The target is an HTH merR-type domain-containing protein from Chloroflexota: MPENSDGAWYIISVAAQRAEVHEQTLRHYERLGLIAPARKGNSPHSPRLYSDNDIERVIHIRSLMRDLGVNLAGVEAILHMKDRMERMQEELEQEMISLREQHASETRRLKDIIERLQRGSLS

The starting antibody Fv, numbered sequentially along each chain, is: VH: QVQLVQSGAEVKKPGASVKVSCKASGYTFTDYYMNWMRQAPGQGLEWMGWIFGGLGRTTYADKFQGRVTFTLDTSISTAYMELSRLRSDDTAVYYCARPDEPPYTYLAYWGQGTLVTVSS VL: DVVMTQSPLSLPVTLGQPASISCRSSQSLEESDGTIYLHWYLQKPGQSPQLLIYLASNRASGVPDRFSGSGSGTDFTLKISRVEAEDVGVYYCMQTFEIPDTFGQGTKLEIK

Structure prediction before any mutation:
């Protein structure tokens, strides 16, 4: 069974190269909250570490800007809407689980009532 | 010419909220982020965070997280900062400021400041 | 948070003489491409802060060439080659390397 979580982390120079952007662009996107690089340990001197997900998000932002001809404000709006839709999907999933549990409970209750009534009519 | 014009001074009691406005002109409002800072009397400057774009994505300094809200009204090119559960140590001049062109983070244009006084 | 320490906090200067303000950060503000995320502002009496120097050494538009910035790593300096009356105010350094952005305590420049 292949392991999918390798924890690969990249320093800013490698991340910028992989995303084909300047390092300043990665810093700009971090400040905008579009990516959230990690730090190794608790040292204030620890470099920023970028994940594969961070790099993919940067690549996605650039492709949207290129393909749709939008500025960063437009891309941010698109990504914000996407994030909101994903949260709504998660919330709906949880509500569906809750409804299934509620319906199962009520079904058991109704079956119990029917069985009691059928017992009474046989008598 | 870029201008940032803030709302007038406010006097509030502890526990209240305040909402400061920052009206922008001379540039495309939705293309830039708006930063908020404050300066307590006789003290230095403190960065509070920023807001970007028409959908209002924000970054707040941890110190203010949960008490401050940045919003926008793009139809009138205005940014707002609302600070809740005010304390006496929130007495300060509050500034809005716009950075230079992306990707730069230095604050090239500043509002005139809004004094908020919190006293019992 | 990155701590920015300015010295001196009070700087009385004779008109026409040079002035020097130091700013030290608790960590490096320099990226691998050489970009330094340190900026200087002047707040004249009764005014909003105004940008003087960005990215350690670049003068903002309209700033006289008697102002210069230098430094690297954690140690930065703002110099005024010849102080004029209009230079009175409080000087702040600011880092934008780490969130939250932080300012130094300020250096109040006064004419003797």
């Amino acid at each position: 069974m292949p392991e999918n979580s390798d924890g690969a982390w990249y320093i800013i120079s490698v991340a910028a190269q992989r995303a084909e952007v300047h390092e300043q662009t990665l810093r700009h996107y971090e400040r905008l909250g579009l990516i959230a690089p990690a730090r190794k340990g608790n040292s204030p001197h620890s470099p920023r570490l970028y994940s594969d997900n961070d790099i993919e998000r940067v690549i996605h932002i650039r492709s949207l800007m290129r393909d749709l001809g939008v500025n960063l404000a437009g891309v941010e709006a698109i990504l914000h809407m996407k994030d909101r839709m994903e949260r709504m999907q998660e919330e709906l999933e949880q509500e569906m689980i809750s409804l299934r549990e509620q319906h199962a409970s009520e079904t058991r209750r109704l079956k119990d009532i029917i069985e009691r009534l059928q017992r009474g009519s046989l008598s | 010419q870029v201008q940032l014009v803030q709302s007038g001074a406010e006097v509030k009691k502890p526990g209240a909220s305040v909402k400061v406005s920052c009206k922008a002109s001379g540039y495309t409002f939705t293309d830039y982020y708006m930063n908020w800072m404050r300066q307590a009397p006789g003290q230095g400057l403190e960065w509070m965070g920023w807001i970007f774009g028409g959908l209002g994505r924000t970054t707040y300094a941890d110190k203010f997280q949960g008490r401050v809200t940045f919003t926008l009204d793009t139809s009138i090119s205005t940014a707002y900062m609302e600070l809740s559960r005010l304390r006496s140590d929130d007495t300060a001049v509050y500034y809005c400021a716009r950075p230079d062109e992306p990707p730069y983070t230095y604050l090239a244009y500043w509002g005139q400041g809004t004094l908020v006084t919190v006293s019992s | 948070d990155v701590v920015m320490t300015q010295s001196p906090l009070s700087l009385p200067v004779t008109l026409g003489q040079p002035a020097s303000i130091s700013c030290r950060s608790s960590q490096s503000l320099e990226e691998s491409d050489g970009t330094i995320y340190l900026h200087w502002y002047l707040q004249k009496p009764g005014q909003s802060p105004q940008l003087l120097i960005y990215l350690a050494s670049n003068r903002a538009s309209g700033v006289p060439d008697r102002f210069s910035g230098s430094g690297s790593g954690t140690d930065f300096t703002l110099k005024i080659s010849r102080v004029e009356a209009e230079d009175v105010g409080v000087y702040y350094c600011m880092q934008t390397f780490e969130i939250p952005d932080t300012f130094g305590q300020g250096t109040k420049l006064e004419i003797k």

All structures and binding outcomes here come from computation, not experiment.

## Round 1: VH Y33L

VH Y33, in CDR-H1, rests against target L32. What happens when it becomes leucine?

The design is a better predicted binder and becomes the baseline. Leucine still touches target L32, though VH R57 loses its hydrogen bond to the target G33 backbone. A smaller aliphatic side chain seems sufficient for this hydrophobic spot.

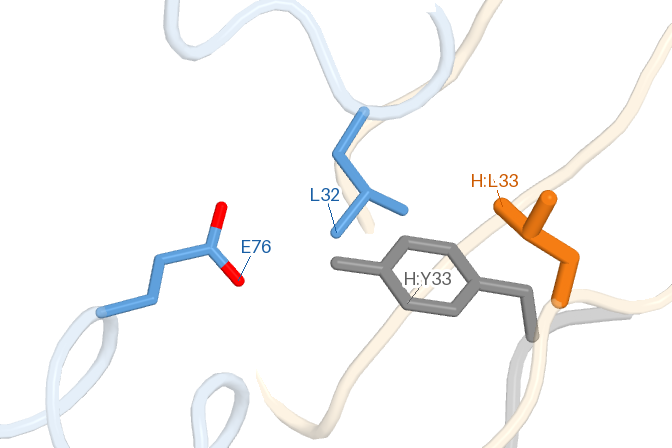
VH Y33L near target L32 and E76, with the old side chain gray, the new one orange and target residues blue. The close-ups each come from a single predicted structure, whose polar contacts are dashed; the text counts only contacts that most of the models share.

## Round 2: VL Q27V and E98M

VL Q27 (CDR-L1) hydrogen-bonds to target H45, while VL E98 (CDR-L3) forms salt bridges with target R39 and R48. How do valine and methionine fare here?

They make a far poorer predicted binder, so the baseline stays. No reliable pose emerges to show new contacts. Losing polar partners is a plausible cause, but neither edit can be singled out.

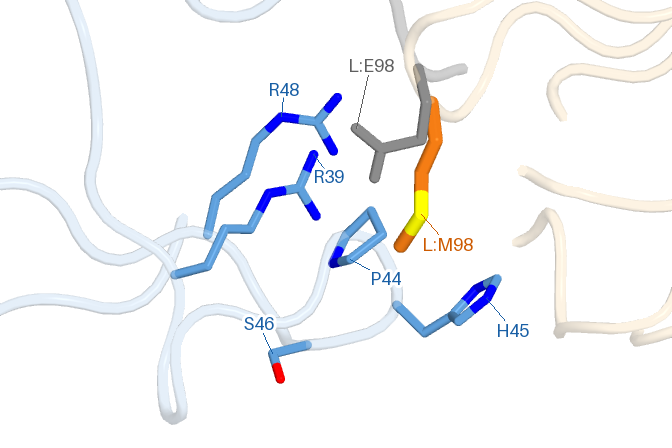
VL E98M with target R39, P44, H45 and R48.

## Round 3: VH P102S and VL S32L

VH P102 (CDR-H3) lies against target H28, and VL S32 (CDR-L1) hydrogen-bonds to target E23. What follows from serine and leucine, respectively?

The result is a poorer predicted binder and is dropped. The pose shifts: VH S102 has no lasting contact, and VL L32 meets target I11, K40 and P47 instead of E23. Either original contact may help position the antibody.

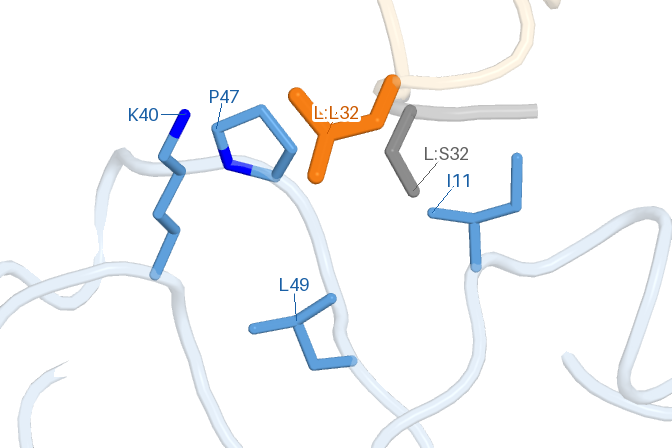
VL S32L near target I11, K40 and P47, with the old binder overlaid on the new pose.

## Round 4: VH W50L and T105D

VH W50 (CDR-H2) and VH T105 (CDR-H3) both touch target R31, with the tryptophan also hydrogen-bonding to its backbone. How do leucine and aspartate compare?

Together they give a better predicted binder, and both are carried forward. VH L50 only grazes target R31, VH D105 lies against it, and the VH L55 backbone gains a hydrogen bond to target E76. Negative charge near the arginine may help, although no salt bridge to VH D105 appears and the edits' effects are not separated.

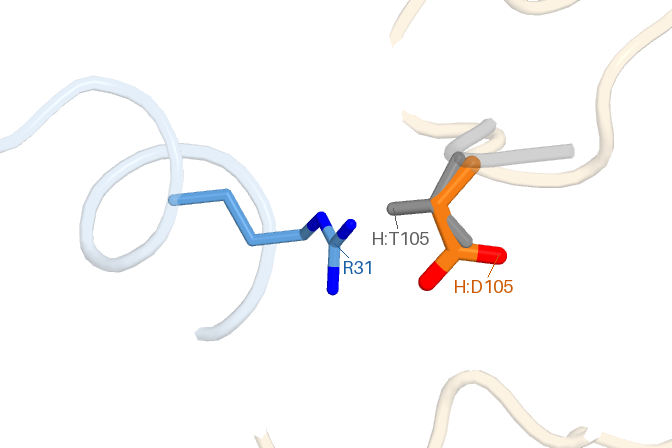
VH T105D beside target R31.

## Round 5: VL S32Y

The small VL S32 hydrogen-bonds to target E23. What does tyrosine do in its place?

This design is a far poorer predicted binder, so serine stays. Tyrosine contacts target I11 and P47 instead, while VL contacts with target H45, Q24 and R27 are lost. Its bulk probably disturbs the surrounding loops' fit.

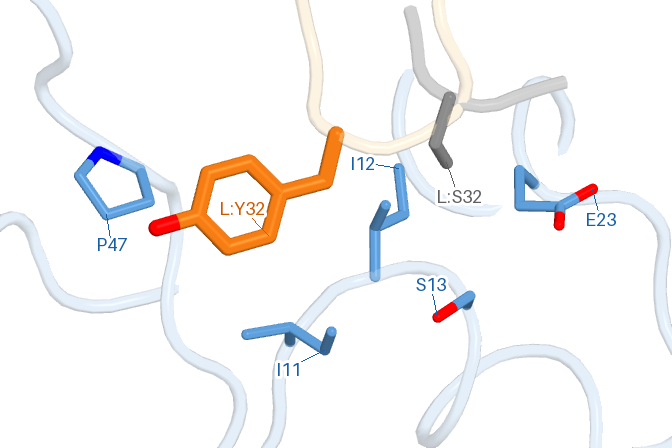
VL S32Y with target I11, E23 and P47.

## Round 6: VH F52W and VL S32Y

VH F52 (CDR-H2) touches target L32 and E76. What if it becomes tryptophan while VL S32, the partner of target E23, again becomes tyrosine?

The pair yields a far poorer predicted binder and is discarded. Tryptophan additionally reaches target L72 and A73, and tyrosine lies along target I11, I12 and S13. Given round 5, the tyrosine could explain the decline, leaving tryptophan's effect unknown.

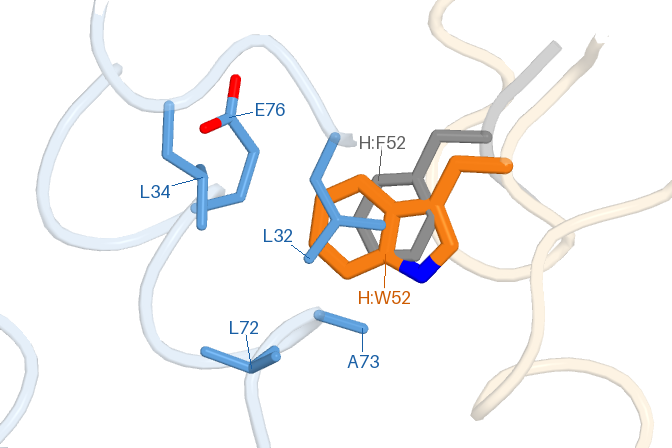
VH F52W among target L32, L72, A73 and E76.

## Round 7: VH D31N and L50W

VH D31 (CDR-H1) hydrogen-bonds to target N71, and VH L50 scarcely reaches target R31. What comes of asparagine at the first site and tryptophan's return at the second?

A better predicted binder results and becomes the baseline. VH N31 rests against target N71, VH W50 regains its hold on target R31, and the VL T96 backbone bonds to that arginine again. The restored contacts may explain the gain, though asparagine could also contribute.

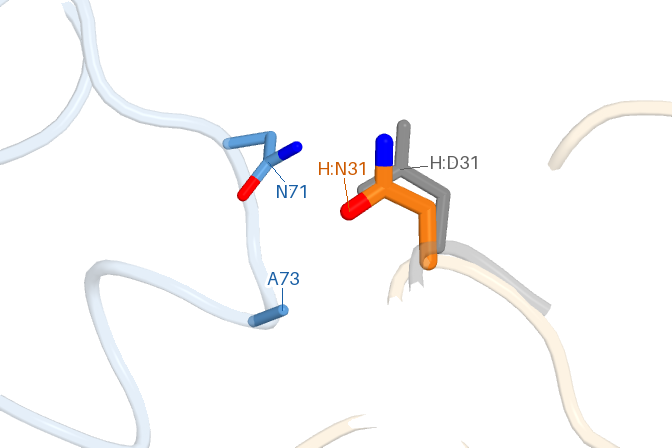
VH D31N near target N71 and A73.

## Round 8: VH P103D

VH P103, in CDR-H3, sits against target Q24 and H28. How does aspartate fare?

It makes a poorer predicted binder, and proline remains. Aspartate keeps those neighbors and hydrogen-bonds to target T25, but VH interactions with target N71, R31 and E76 are lost. Proline's rigidity may matter more than the added bond.

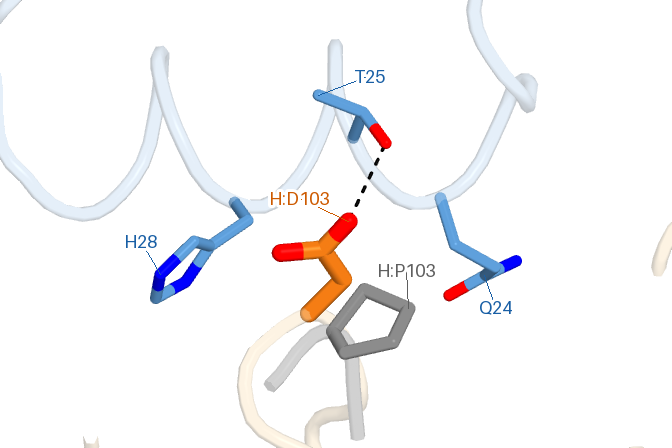
VH P103D with target Q24, T25 and H28.

## Round 9: VH N31Y and L55S

VH N31 touches target N71. VH L55 (CDR-H2) contacts target E76 and H80, its backbone bonding to the glutamate. What do tyrosine and serine change?

The design is a poorer predicted binder, so neither is kept. Tyrosine hydrogen-bonds to target N71, but serine merely touches target E76, and VH F52 loses target A73 and E76. Reduced contact along this helix may be responsible, though neither edit is tested alone.

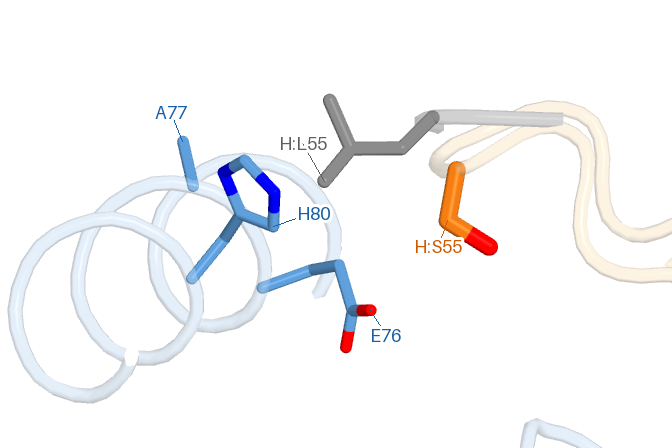
VH L55S beside target E76, A77 and H80.

## Round 10: VL T35L and E98D

VL T35 (CDR-L1) contacts target Q24, and VL E98 pairs with target R39. What is the effect of leucine and a shorter acid?

The baseline holds, as this is a far poorer predicted binder. Leucine still meets target Q24, and aspartate bridges to target R39 and R48. These local contacts do not explain the drop, but interactions lost with target R31, H45 and R27 might.

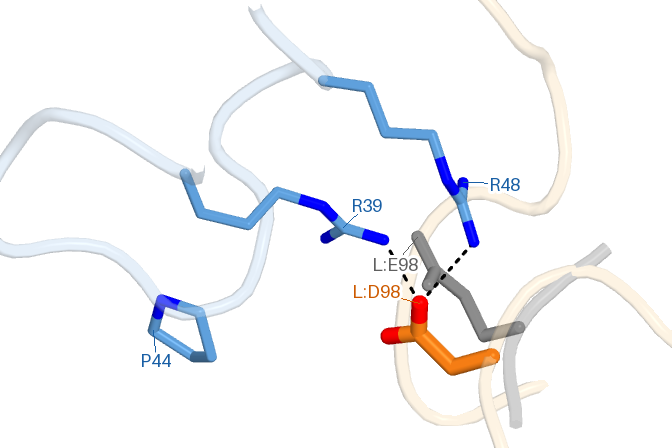
VL E98D with target R39, P44 and R48.

## Round 11: VL D33N and L55S

VL D33 (CDR-L1) bonds through its backbone to target E23 despite their like charges, and VL L55 (CDR-L2) brushes target Q24. How do asparagine and serine compare?

They give a poorer predicted binder and are dropped. Asparagine hydrogen-bonds to target E23 and touches target I12, while serine finds no stable partner. Any relief of repulsion seems outweighed, perhaps by lost VH interactions with target R31, E76 and H28.

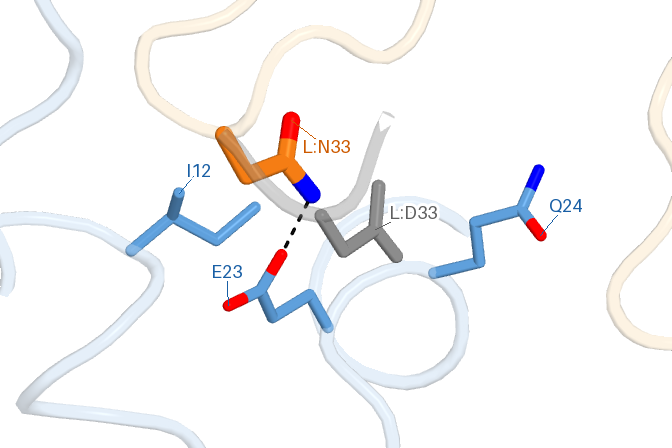
VL D33N near target I12, E23 and Q24.

## Round 12: VH R57L

VH R57, in CDR-H2, lies against target G33. What happens with leucine?

The edit produces a poorer predicted binder, so arginine stays. Leucine touches target E76 instead, and the VH L55 backbone loses its bond to that residue. A nonpolar side chain probably suits this acidic neighborhood less well.

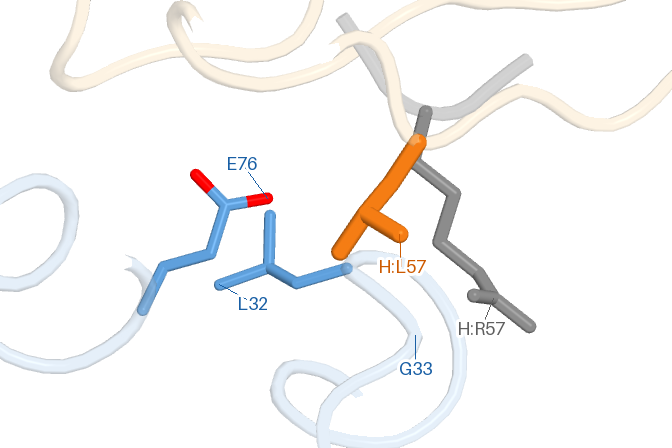
VH R57L with target L32, G33 and E76.

## Round 13: VH P103S and VL E31Y

VH P103 contacts target Q24 and H28. VL E31 (CDR-L1) sits by target I12 and E23 and forms a salt bridge with target R27. What do serine and tyrosine bring?

This is a far poorer predicted binder, and the baseline stands. The pose is too uncertain to read. Added loop flexibility, removal of the charge pair, or both could be responsible.

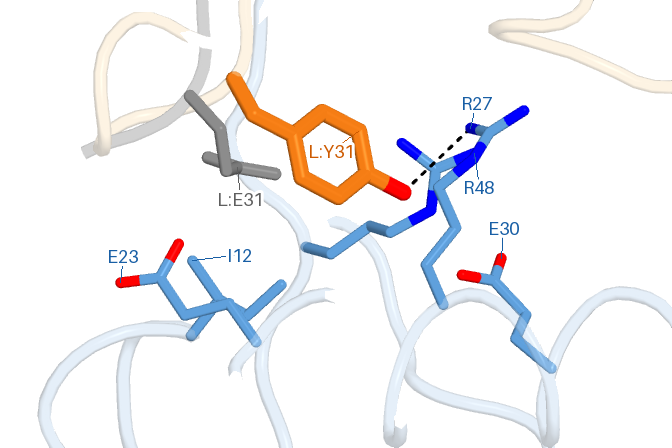
VL E31Y with target I12, E23 and R27.

## Round 14: VL S32T and D33N

VL S32 and the VL D33 backbone both hydrogen-bond to target E23. How do the chemically similar threonine and asparagine fare?

They make a poorer predicted binder and are not kept. Asparagine bonds to target E23 and touches target I12, but threonine gives up the glutamate for target P47. Every replacement tried for VL S32 loses that bond, suggesting little tolerance for extra bulk, though asparagine may share the blame here.

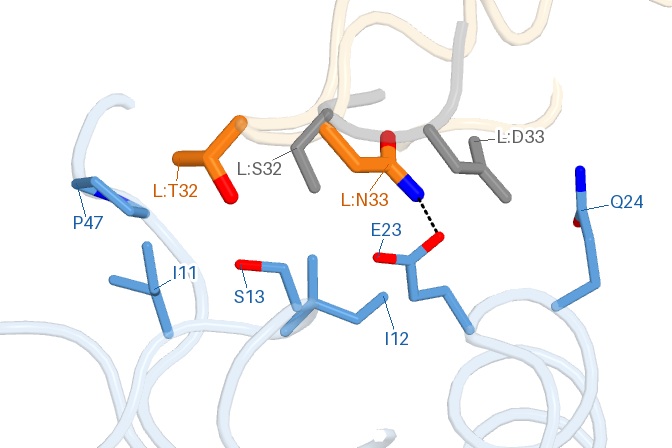
VL S32T and D33N near target I12, E23 and P47.

## Round 15: VL E98R

VL E98 forms a salt bridge with target R39. What does reversing its charge do?

The outcome is a far poorer predicted binder, so glutamate remains. Arginine hydrogen-bonds to the target P44 backbone but sits against target R39, probably replacing attraction with repulsion.

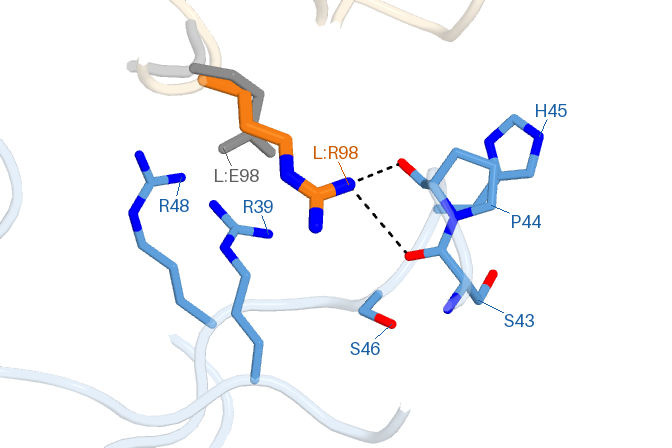
VL E98R with target R39, P44 and R48.

## The resulting design

The best design is the round 7 baseline, carrying VH D31N, Y33L and T105D: VH: QVQLVQSGAEVKKPGASVKVSCKASGYTFTNYLMNWMRQAPGQGLEWMGWIFGGLGRTTYADKFQGRVTFTLDTSISTAYMELSRLRSDDTAVYYCARPDEPPYDYLAYWGQGTLVTVSS VL: DVVMTQSPLSLPVTLGQPASISCRSSQSLEESDGTIYLHWYLQKPGQSPQLLIYLASNRASGVPDRFSGSGSGTDFTLKISRVEAEDVGVYYCMQTFEIPDTFGQGTKLEIK

It is a far better predicted binder than the start, with moderate confidence in its modelled interface.

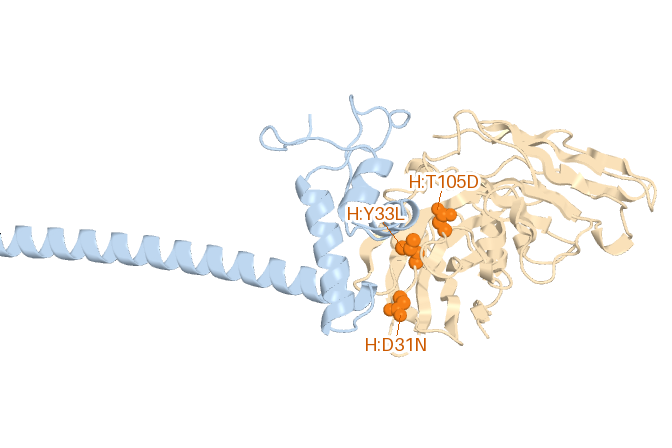
The final complex, with the target pale blue, the binder pale orange and side chains that differ from the start as orange spheres.

## What this target wants

In VH, the predictions favor leucine at 33 against target L32, and the combination of N31, W50 and D105 facing target N71 and R31. They also favor keeping VH P102 and P103 at target H28, hydrophobic VH F52 and L55 along the helix bearing target E76, and VH R57 nearby.

In VL, they favor a small hydrogen-bonding serine at 32 for target E23, and acidic E31, E98 and D101 opposite target R27, R39 and R31, respectively. Some of these preferences rest only on paired edits or modelled contacts.

The clearest things to avoid are bulk at VL 32 and positive charge at VL 98, followed by aspartate at VH 103 and leucine at VH 57. In these predictions, a new local contact often fails to compensate for those lost elsewhere.